Mutating a minibinder against a YwqK family antitoxin

The target was a YwqK family toxin-antitoxin system antitoxin from a Flavobacteriales bacterium, possibly one domain of the full protein. Its binding site lay mostly on strands, where aromatic and aliphatic side chains sat alongside charged ones, many of them glutamates.

Target sequence: MKDNSQNRYSKDEVVASNDGITCLKSDNKQLNGLVYSTYVNGQLQYEGNYRDGKRDGLVRWWSESGQLMTEGNYKDGKLDGLWSFWDENAQLNSEVSYKDGIEDGLCREWYVNGKLEEETYYKGGKKDGLFRSWSENGQLNSEVNYKGGKEDGLHSYWSENGQLLYERNYKDGKRDGLVRWWFENGQLKRESNYKDGKEEGLQRSWHENGQFKAEENYKDGEQVSEKRWDEEGNLINDETHFD

The starting binder had 64 residues and met this surface chiefly through its first two helices.

Starting sequence: MSEEERREREKRRFEDRRELRLLLIEAYESGNARAAVFILKALMSRPDDMSGPVREARRLAAEQ

Co-folded model of the target and the binder:
């Protein structure tokens, strides 16, 4: 019958060298097995797995009250896979995915009330993929895609009451394309066109009562003409700007 | 506050939280309970400016 029991050492039986390799104090051999530590009250504080002196496999940390506070894996001394972080009340605070010690994959963060606050995807330590955030009441607040750490595509933003407040098109982290804003009453407030982060072409806006407010034209971020109306529909400004 | 200033502040806040999580892991690995408690409380409180918490976390880690 083969004994599959893992060697288990207290932290007092091991020592880390300057090169980051953990060894047994008794024989200076590279550590293979589980290292644990305890609080003064005897409660388990830490358990971590080692292979050939490097952290490899599951690690766990507990609070003095016995609550699991952090859990994750190492591979060859580096953060690997899903890492979970809890508070003292056993409420999940965050989950972070690692590869080769760097954020890669899903990251989530929660409010203390247990509702999801943010969900982000990483690749090589940079945002890459869908980003979403929510308010404390569970309402989706923000949604946008990232590529290489920069916004790419439509960014939608909602109020805590679920009212769409803006939609902005991004390319390489800059506004590019159609951009819209709404009043909190749900009526369109402004519609703009952007190119490479600058207003370009036709811009339109409306008063909160729904009446037309302005029509502006832009070229290379500069206004070249405008017409404006008051809330009663009267034209109150009509200008054209020449270079 | 401009939209660009808000975006930059949000980006720095994210980066500071990431650093705090790494410092928390280091605190646990070294048995630095004082640093771990401080860092966890900072992550849970979610202040708008994380730079002070990050500096304090680094200081506590260095005292180990």
């Amino acid at each position: 019958m083969k004994d599959n029991s893992q060697n288990r050492y207290s932290k007092d039986e091991v020592v880390a060298s300057n090169d980051g390799i953990t060894c047994l104090k008794s024989d200076n051999k590279q550590l293979n097995g589980l290292v644990y530590s305890t609080y003064v009250n005897g409660q388990l504080q830490y358990e971590g797995n080692y292979r050939d002196g490097k952290r490899d496999g599951l690690v766990r940390w507990w609070s003095e009250s016995g609550q699991l506070m952090t859990e994750g894996n190492y591979k060859d001394g580096k953060l690997d896979g899903l890492w979970s972080f809890w508070d003292e009340n056993a409420q999940l605070n965050s989950e972070v995915s690692y590869k080769d010690g760097i954020e890669d994959g899903l990251c989530r963060e929660w409010y203390v009330n247990g509702k999801l606050e943010e969900e982000t995807y990483y690749k090589g330590g940079k945002k890459d993929g869908l980003f979403r955030s929510w308010s404390e009441n569970g309402q989706l607040n923000s949604e946008v895609n990232y590529k290489g750490g920069k916004e790419d595509g439509l960014h939608s933003y909602w109020s805590e009451n679920g009212q769409l407040l803006y939609e902005r098109n991004y390319k390489d982290g800059k506004r590019d394309g159609l951009v819209r804003w709404w009043f909190e009453n749900g009526q369109l407030k402004r519609e703009s066109n952007y190119k490479d982060g600058k207003e370009e072409g036709l811009q339109r806006s409306w008063h909160e009562n729904g009446q037309f407010k302005a029509e502006e034209n832009y070229k290379d971020g500069e206004q070249v003409s405008e017409k404006r109306w008051d809330e009663e529909g009267n034209l109150i400004n009509d200008e054209t700007h020449f270079d | 506050m401009s939209e660009e200033e808000r975006r930059e502040r949000e980006k720095r806040r994210f980066e500071d939280r990431r650093e705090l999580r790494l410092l928390l892991i280091e605190a646990y690995e070294s048995g630095n309970a004082r640093a771990a408690v401080f860092i966890l409380k900072a992550l849970m409180s979610r202040p708008d400016d994380m730079s002070g918490p990050v500096r304090e976390a680094r200081r506590l880690a260095a005292e180990q």

All structures and binding effects described here were computed, not measured. Each design was made from the best one so far, called the reference, and compared with it. Mutations always refer to the binder.

The predicted affinity conferred by M44A exceeded that of the starting design. In helix 2, Met44 had rested against the target's Asp87 and Asn93, whereas alanine only grazed Asp87 and Val112. Elsewhere, binder Arg17 gained a salt bridge to target Glu117, and binder Arg46 a hydrogen bond to the backbone of target Asn93. The benefit may have come from these adjustments. This design became the reference.

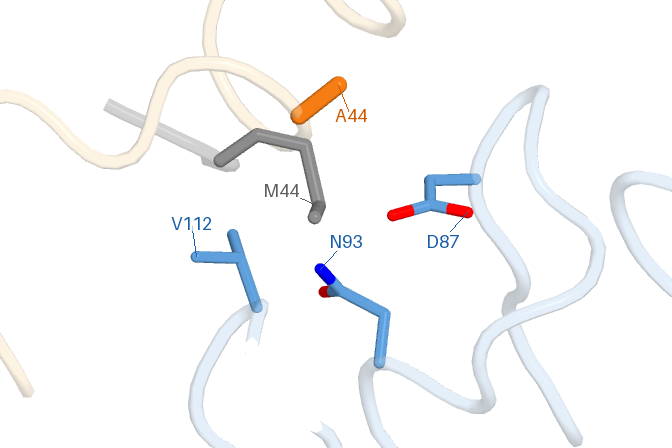
M44A, with the old side chain in gray, the new one in orange, and target Asp87, Asn93 and Val112 in blue. The close-ups each come from a single predicted structure, whose polar contacts are dashed; some don't hold up in repeat predictions, and the text doesn't count them.

I25A was examined next, and predicted binding was greatly diminished. Ile25, in helix 1, had nestled against the target's Leu79 and Trp83, while alanine scarcely reached Tyr74 and Leu79. The binder shifted, and its Arg21 lost contact with target Phe85. A methyl group was probably too small to cover this hydrophobic patch.

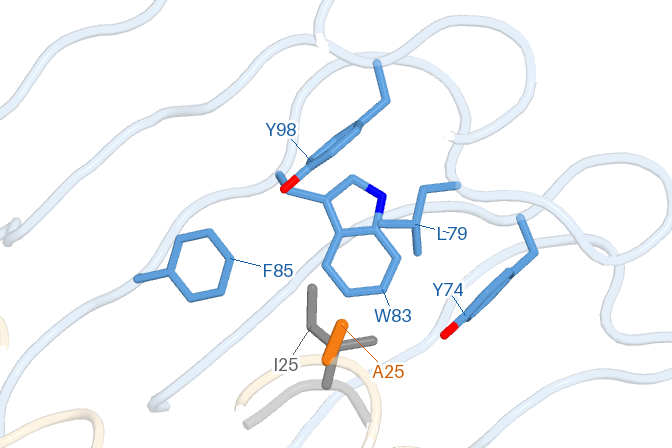
I25A beside target Tyr74, Leu79, Trp83, Phe85 and Tyr98.

Computed against the reference, R18K was essentially flat for binding. Like arginine, lysine at this helix 1 position lay along target Glu103 and formed a salt bridge with it, suggesting that either long, positive side chain could serve. Arg18 was retained.

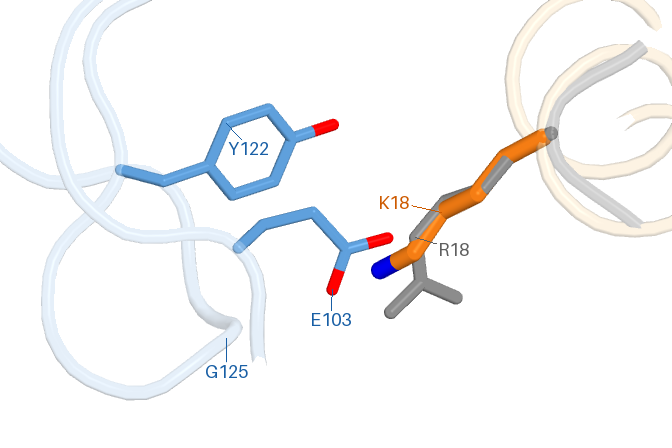
R18K near target Glu103, Tyr122 and Gly125.

Together, F14R and A33D conferred a predicted affinity above that of the reference. In helix 1, Phe14 had leaned on the target's Glu118 and Tyr122. Arginine kept the Glu118 contact and added a salt bridge, which suited an acidic neighbor. In helix 2, Ala33 had no lasting partner, but aspartate hydrogen-bonded to target Gln45. Either mutation could have supplied the gain, and both were carried into the new reference.

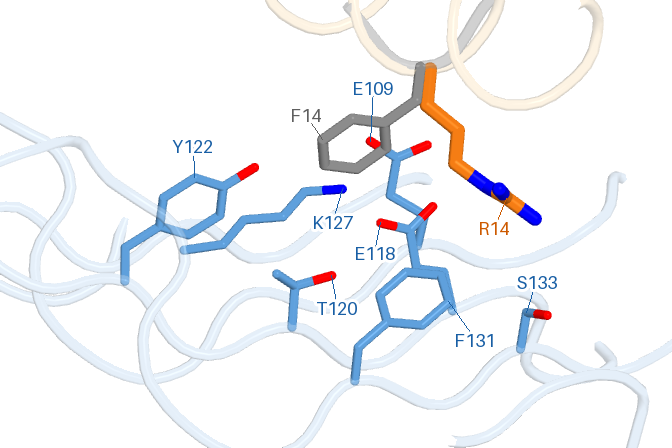
F14R among target Glu118, Tyr122, Lys127 and Phe131.

When Y28F and D33L were examined together, modelled binding fell sharply. Tyr28, in helix 1, had touched the target's Trp61 and Thr70 and hydrogen-bonded to the latter. Phenylalanine, lacking the hydroxyl, kept only Trp61. Leu33 still touched target Gln45 but could not replace the aspartate's hydrogen bond. Losing these polar links may have been costly, though neither mutation could be blamed alone.

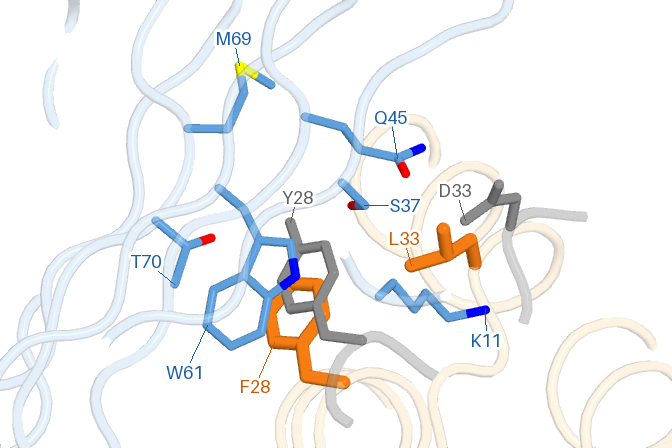
Y28F and D33L with target Gln45, Trp61, Met69 and Thr70.

The computed outcome of R17Y was negative for binding. From helix 1, Arg17 had formed salt bridges with the target's Glu109 and Glu117, whereas tyrosine merely rested against Glu109. A neutral ring was probably a poor substitute for a positive charge beside these carboxylates.

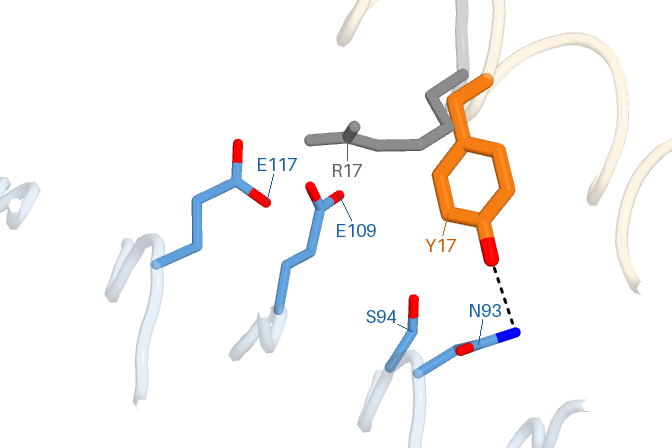
R17Y near target Glu109 and Glu117.

The affinity predicted with A44S roughly equalled that of the reference. Serine brushed more of the target than alanine had, including Met69, Glu88 and Asn93, but made no firm contact. Its hydroxyl apparently added little, and Ala44 stayed.

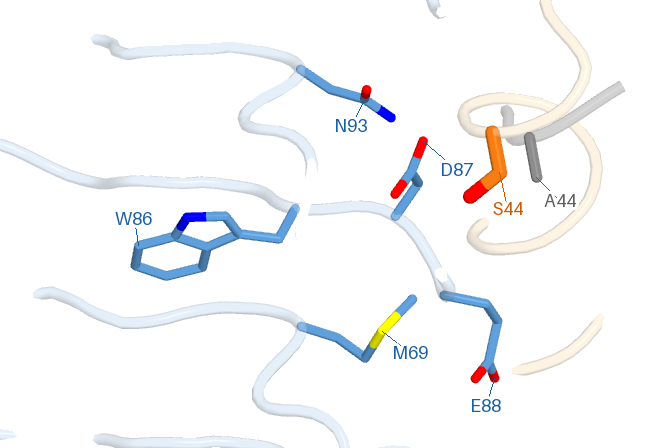
A44S beside target Met69, Asp87, Glu88 and Asn93.

Y28M was then examined, and predicted binding was greatly enhanced. Methionine gave up the tyrosine's hydrogen bond to target Thr70, but lay against both Trp61 and Trp83, while its backbone hydrogen-bonded to target Arg55. The binder settled into a new position, with its Glu3 reaching target Leu165 and its Arg7 reaching target Tyr166, although its Ile25 left target Trp83 and Phe85.

A flexible, sulfur-containing side chain fits well against aromatic rings, and this one may have let the whole helix seat better. The design became the reference, which also showed that a tyrosine hydroxyl was dispensable here when another fit was available.

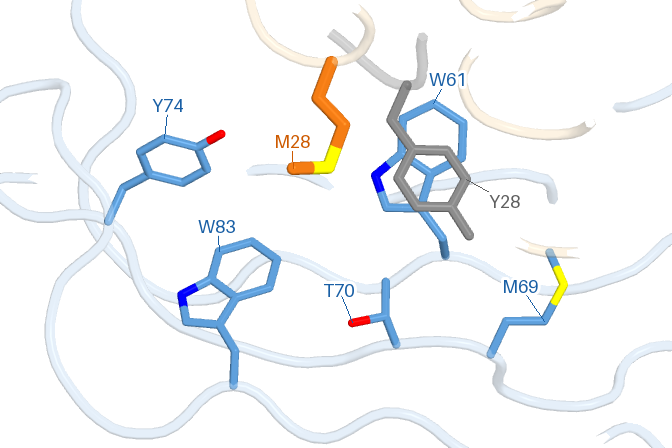
Y28M among target Trp61, Thr70 and Trp83.

Computed against this new reference, M28L was strongly negative for binding. Leucine preserved the backbone bond to target Arg55 and the contact with Trp61, but missed Trp83. Binder Asp33 also came away from the target's Tyr46 and Trp61. Hydrophobicity alone seemed insufficient, with the shorter, branched leucine unable to span the tryptophans as methionine had.

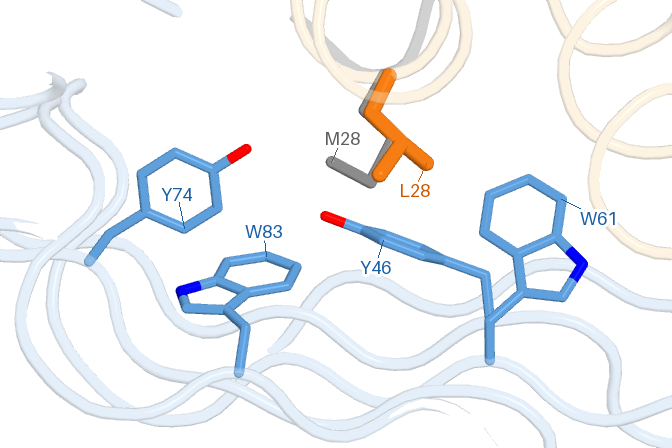
M28L near target Tyr46, Trp61 and Trp83.

The predicted affinity conferred by A44M, which restored the starting residue, was about equal to that of the reference. Alanine had touched target Asp87. Methionine also reached Gln67, Met69 and Glu88, with a backbone-to-backbone hydrogen bond to Glu88, but binder Glu29 lost its packing with target Arg55 and Tyr74. Gains and losses may have cancelled. Alanine's earlier advantage thus seemed to depend on the rest of the design, and Ala44 was kept.

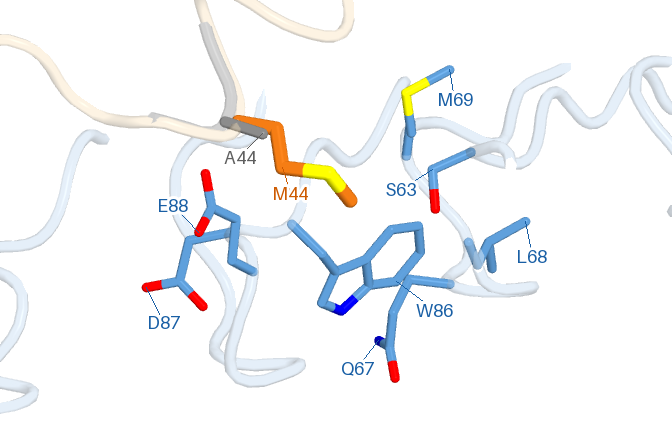
A44M with target Gln67, Met69, Asp87 and Glu88.

D33R and S45H were examined as a pair, and expected binding was much diminished. Asp33 had formed a salt bridge with target Lys11 and sat against Tyr46 and Trp61. Arginine turned instead to the target's Tyr39 and Glu64. Further along helix 2, Ser45 had grazed target Glu88, while histidine found no stable partner. The binder moved, and its Glu3 and Arg7 left target Tyr157. The charge reversal was a plausible cause, but it was not tested alone.

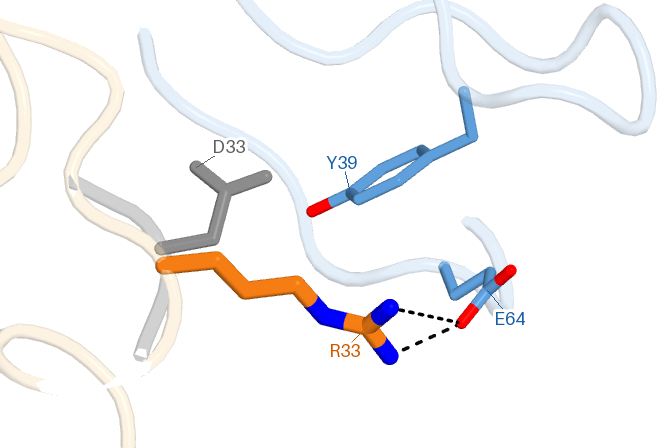
D33R near target Tyr39 and Glu64, with the old binder laid onto the new pose.

The computed result for R7W with E29F was also strongly negative. Early in helix 1, Arg7 had lain against the target's Tyr157 and Tyr166, hydrogen-bonding to Tyr166 despite the nearby positive Arg168. Tryptophan touched Phe131, Ser142, His155 and Tyr157 instead. At the helix's other end, Phe29 spread across more of the target than glutamate had but lost the hydrogen bond to Tyr74. The binder shifted, and its Met28 left target Trp83. Together, the bulky rings seem to have bought new contacts at the expense of better ones.

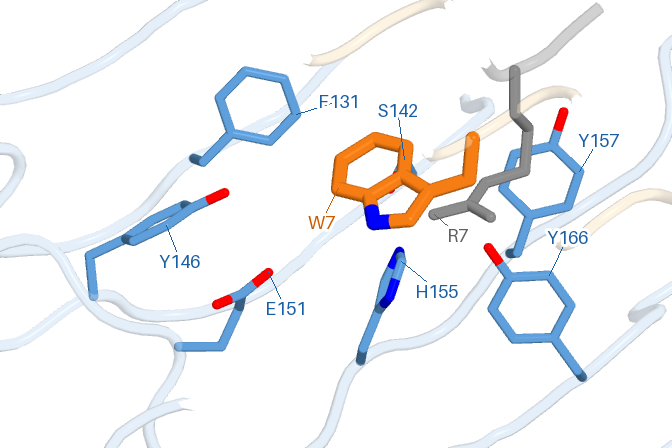
R7W among target Phe131, His155, Tyr157 and Tyr166.

The affinity predicted for E4G with I25V was about level with that of the reference. Position 4, in helix 1, had no persistent target contact before or after. Valine kept the isoleucine's contacts with target Leu79 and Tyr98, so it apparently had enough bulk where alanine, in an earlier design, had not. Neither mutation was carried forward.

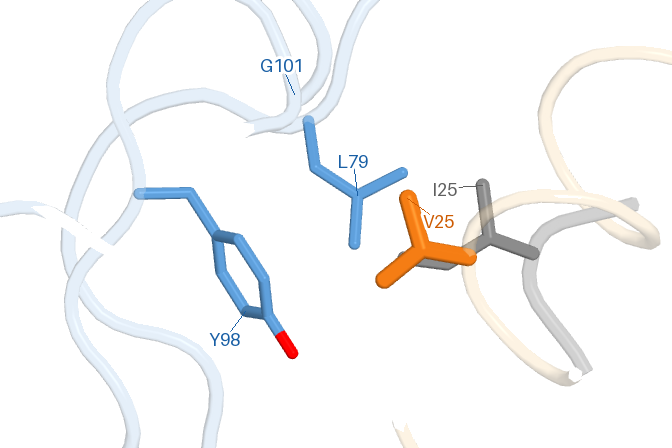
I25V beside target Leu79 and Tyr98.

L43S and R46Y were examined together, and modelled binding dropped steeply. In helix 2, serine kept Leu43's backbone hydrogen bond to target Asn93 but lost the hydrophobic contact with Phe85. In the following loop, tyrosine touched the target's Asn93 and Val112 but lacked Arg46's hydrogen bond to the Trp110 backbone. Binder Arg18 also lost contacts around target Glu103. Either mutation could have loosened the interface.

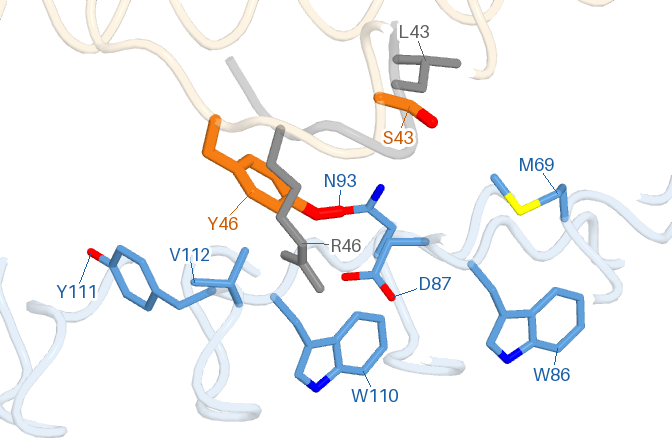
R46Y and L43S near target Asn93, Trp110 and Val112.

Computed against the reference, D33A with R46H was strongly unfavorable for binding. Ala33 lost the aspartate's contacts with target Lys11, Tyr46 and Trp61, and only skimmed Gln45. His46 kept the bond to the target's Trp110 backbone and added one to Glu117, but no longer lay against Asn93. The binder shifted and again lost contacts with target Tyr157. The missing aspartate may have mattered, although its effect could not be separated from the histidine's.

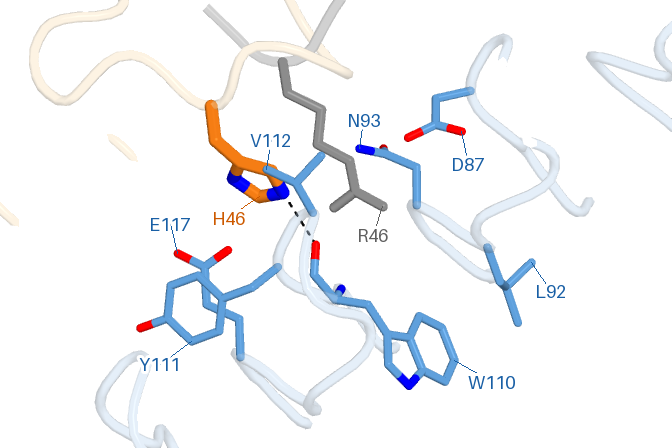
R46H beside target Asn93, Trp110 and Glu117.

The predicted affinity conferred by R17D with E29Q trailed far behind that of the reference. Asp17 replaced salt bridges to the target's Glu109 and Glu117 with a negative charge close to Glu109. Gln29 still touched target Tyr74 but lost the hydrogen bond to it and the contacts with Arg55. Repulsion at position 17 would fit the earlier R17Y result, though E29Q may also have contributed.

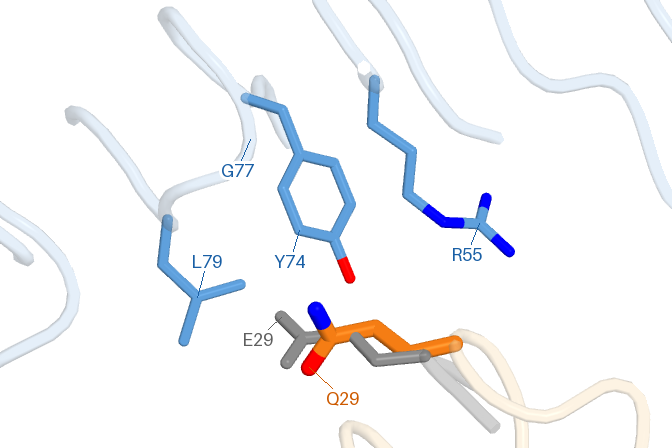
E29Q near target Arg55 and Tyr74.

The best design overall was therefore the reference carrying F14R, Y28M, A33D and M44A. Its predicted binding was far better than that of the start, and its interface was modelled with confidence.

Final sequence: MSEEERREREKRRREDRRELRLLLIEAMESGNDRAAVFILKALASRPDDMSGPVREARRLAAEQ

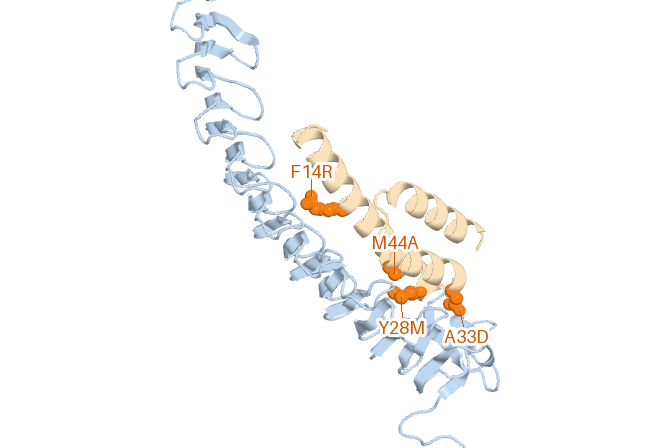
The final complex, with the target in pale blue, the binder in pale orange, and side chains that differ from the start as orange spheres.

Against this target, the predictions favored a closely fitted hydrophobic center with complementary charges around it. At binder position 28 they preferred methionine, reaching the target's Trp61 and Trp83, over tyrosine or leucine. Position 25 needed a side chain such as isoleucine or valine against target Leu79 and Tyr98. Binder Leu24, Leu40 and Leu43 covered target Phe85, although none was tested alone.

Along helix 1, the predictions favored positive side chains facing the target's glutamates: arginine at 17 for Glu109 and Glu117, and arginine or lysine at 18 for Glu103. Arg14, facing target Glu118, and Asp33, facing target Lys11, were supported as a pair. Binder Arg7, Glu29 and Arg46 also looked worth keeping for their hydrogen bonds, though they too were changed only in combinations. Position 44 tolerated several side chains.

The predictions argued against shrinking position 25 to alanine, removing the positive charge at 17, and placing bulky aromatics at both 7 and 29. Added contacts did not reliably improve predicted binding when established ones were lost elsewhere.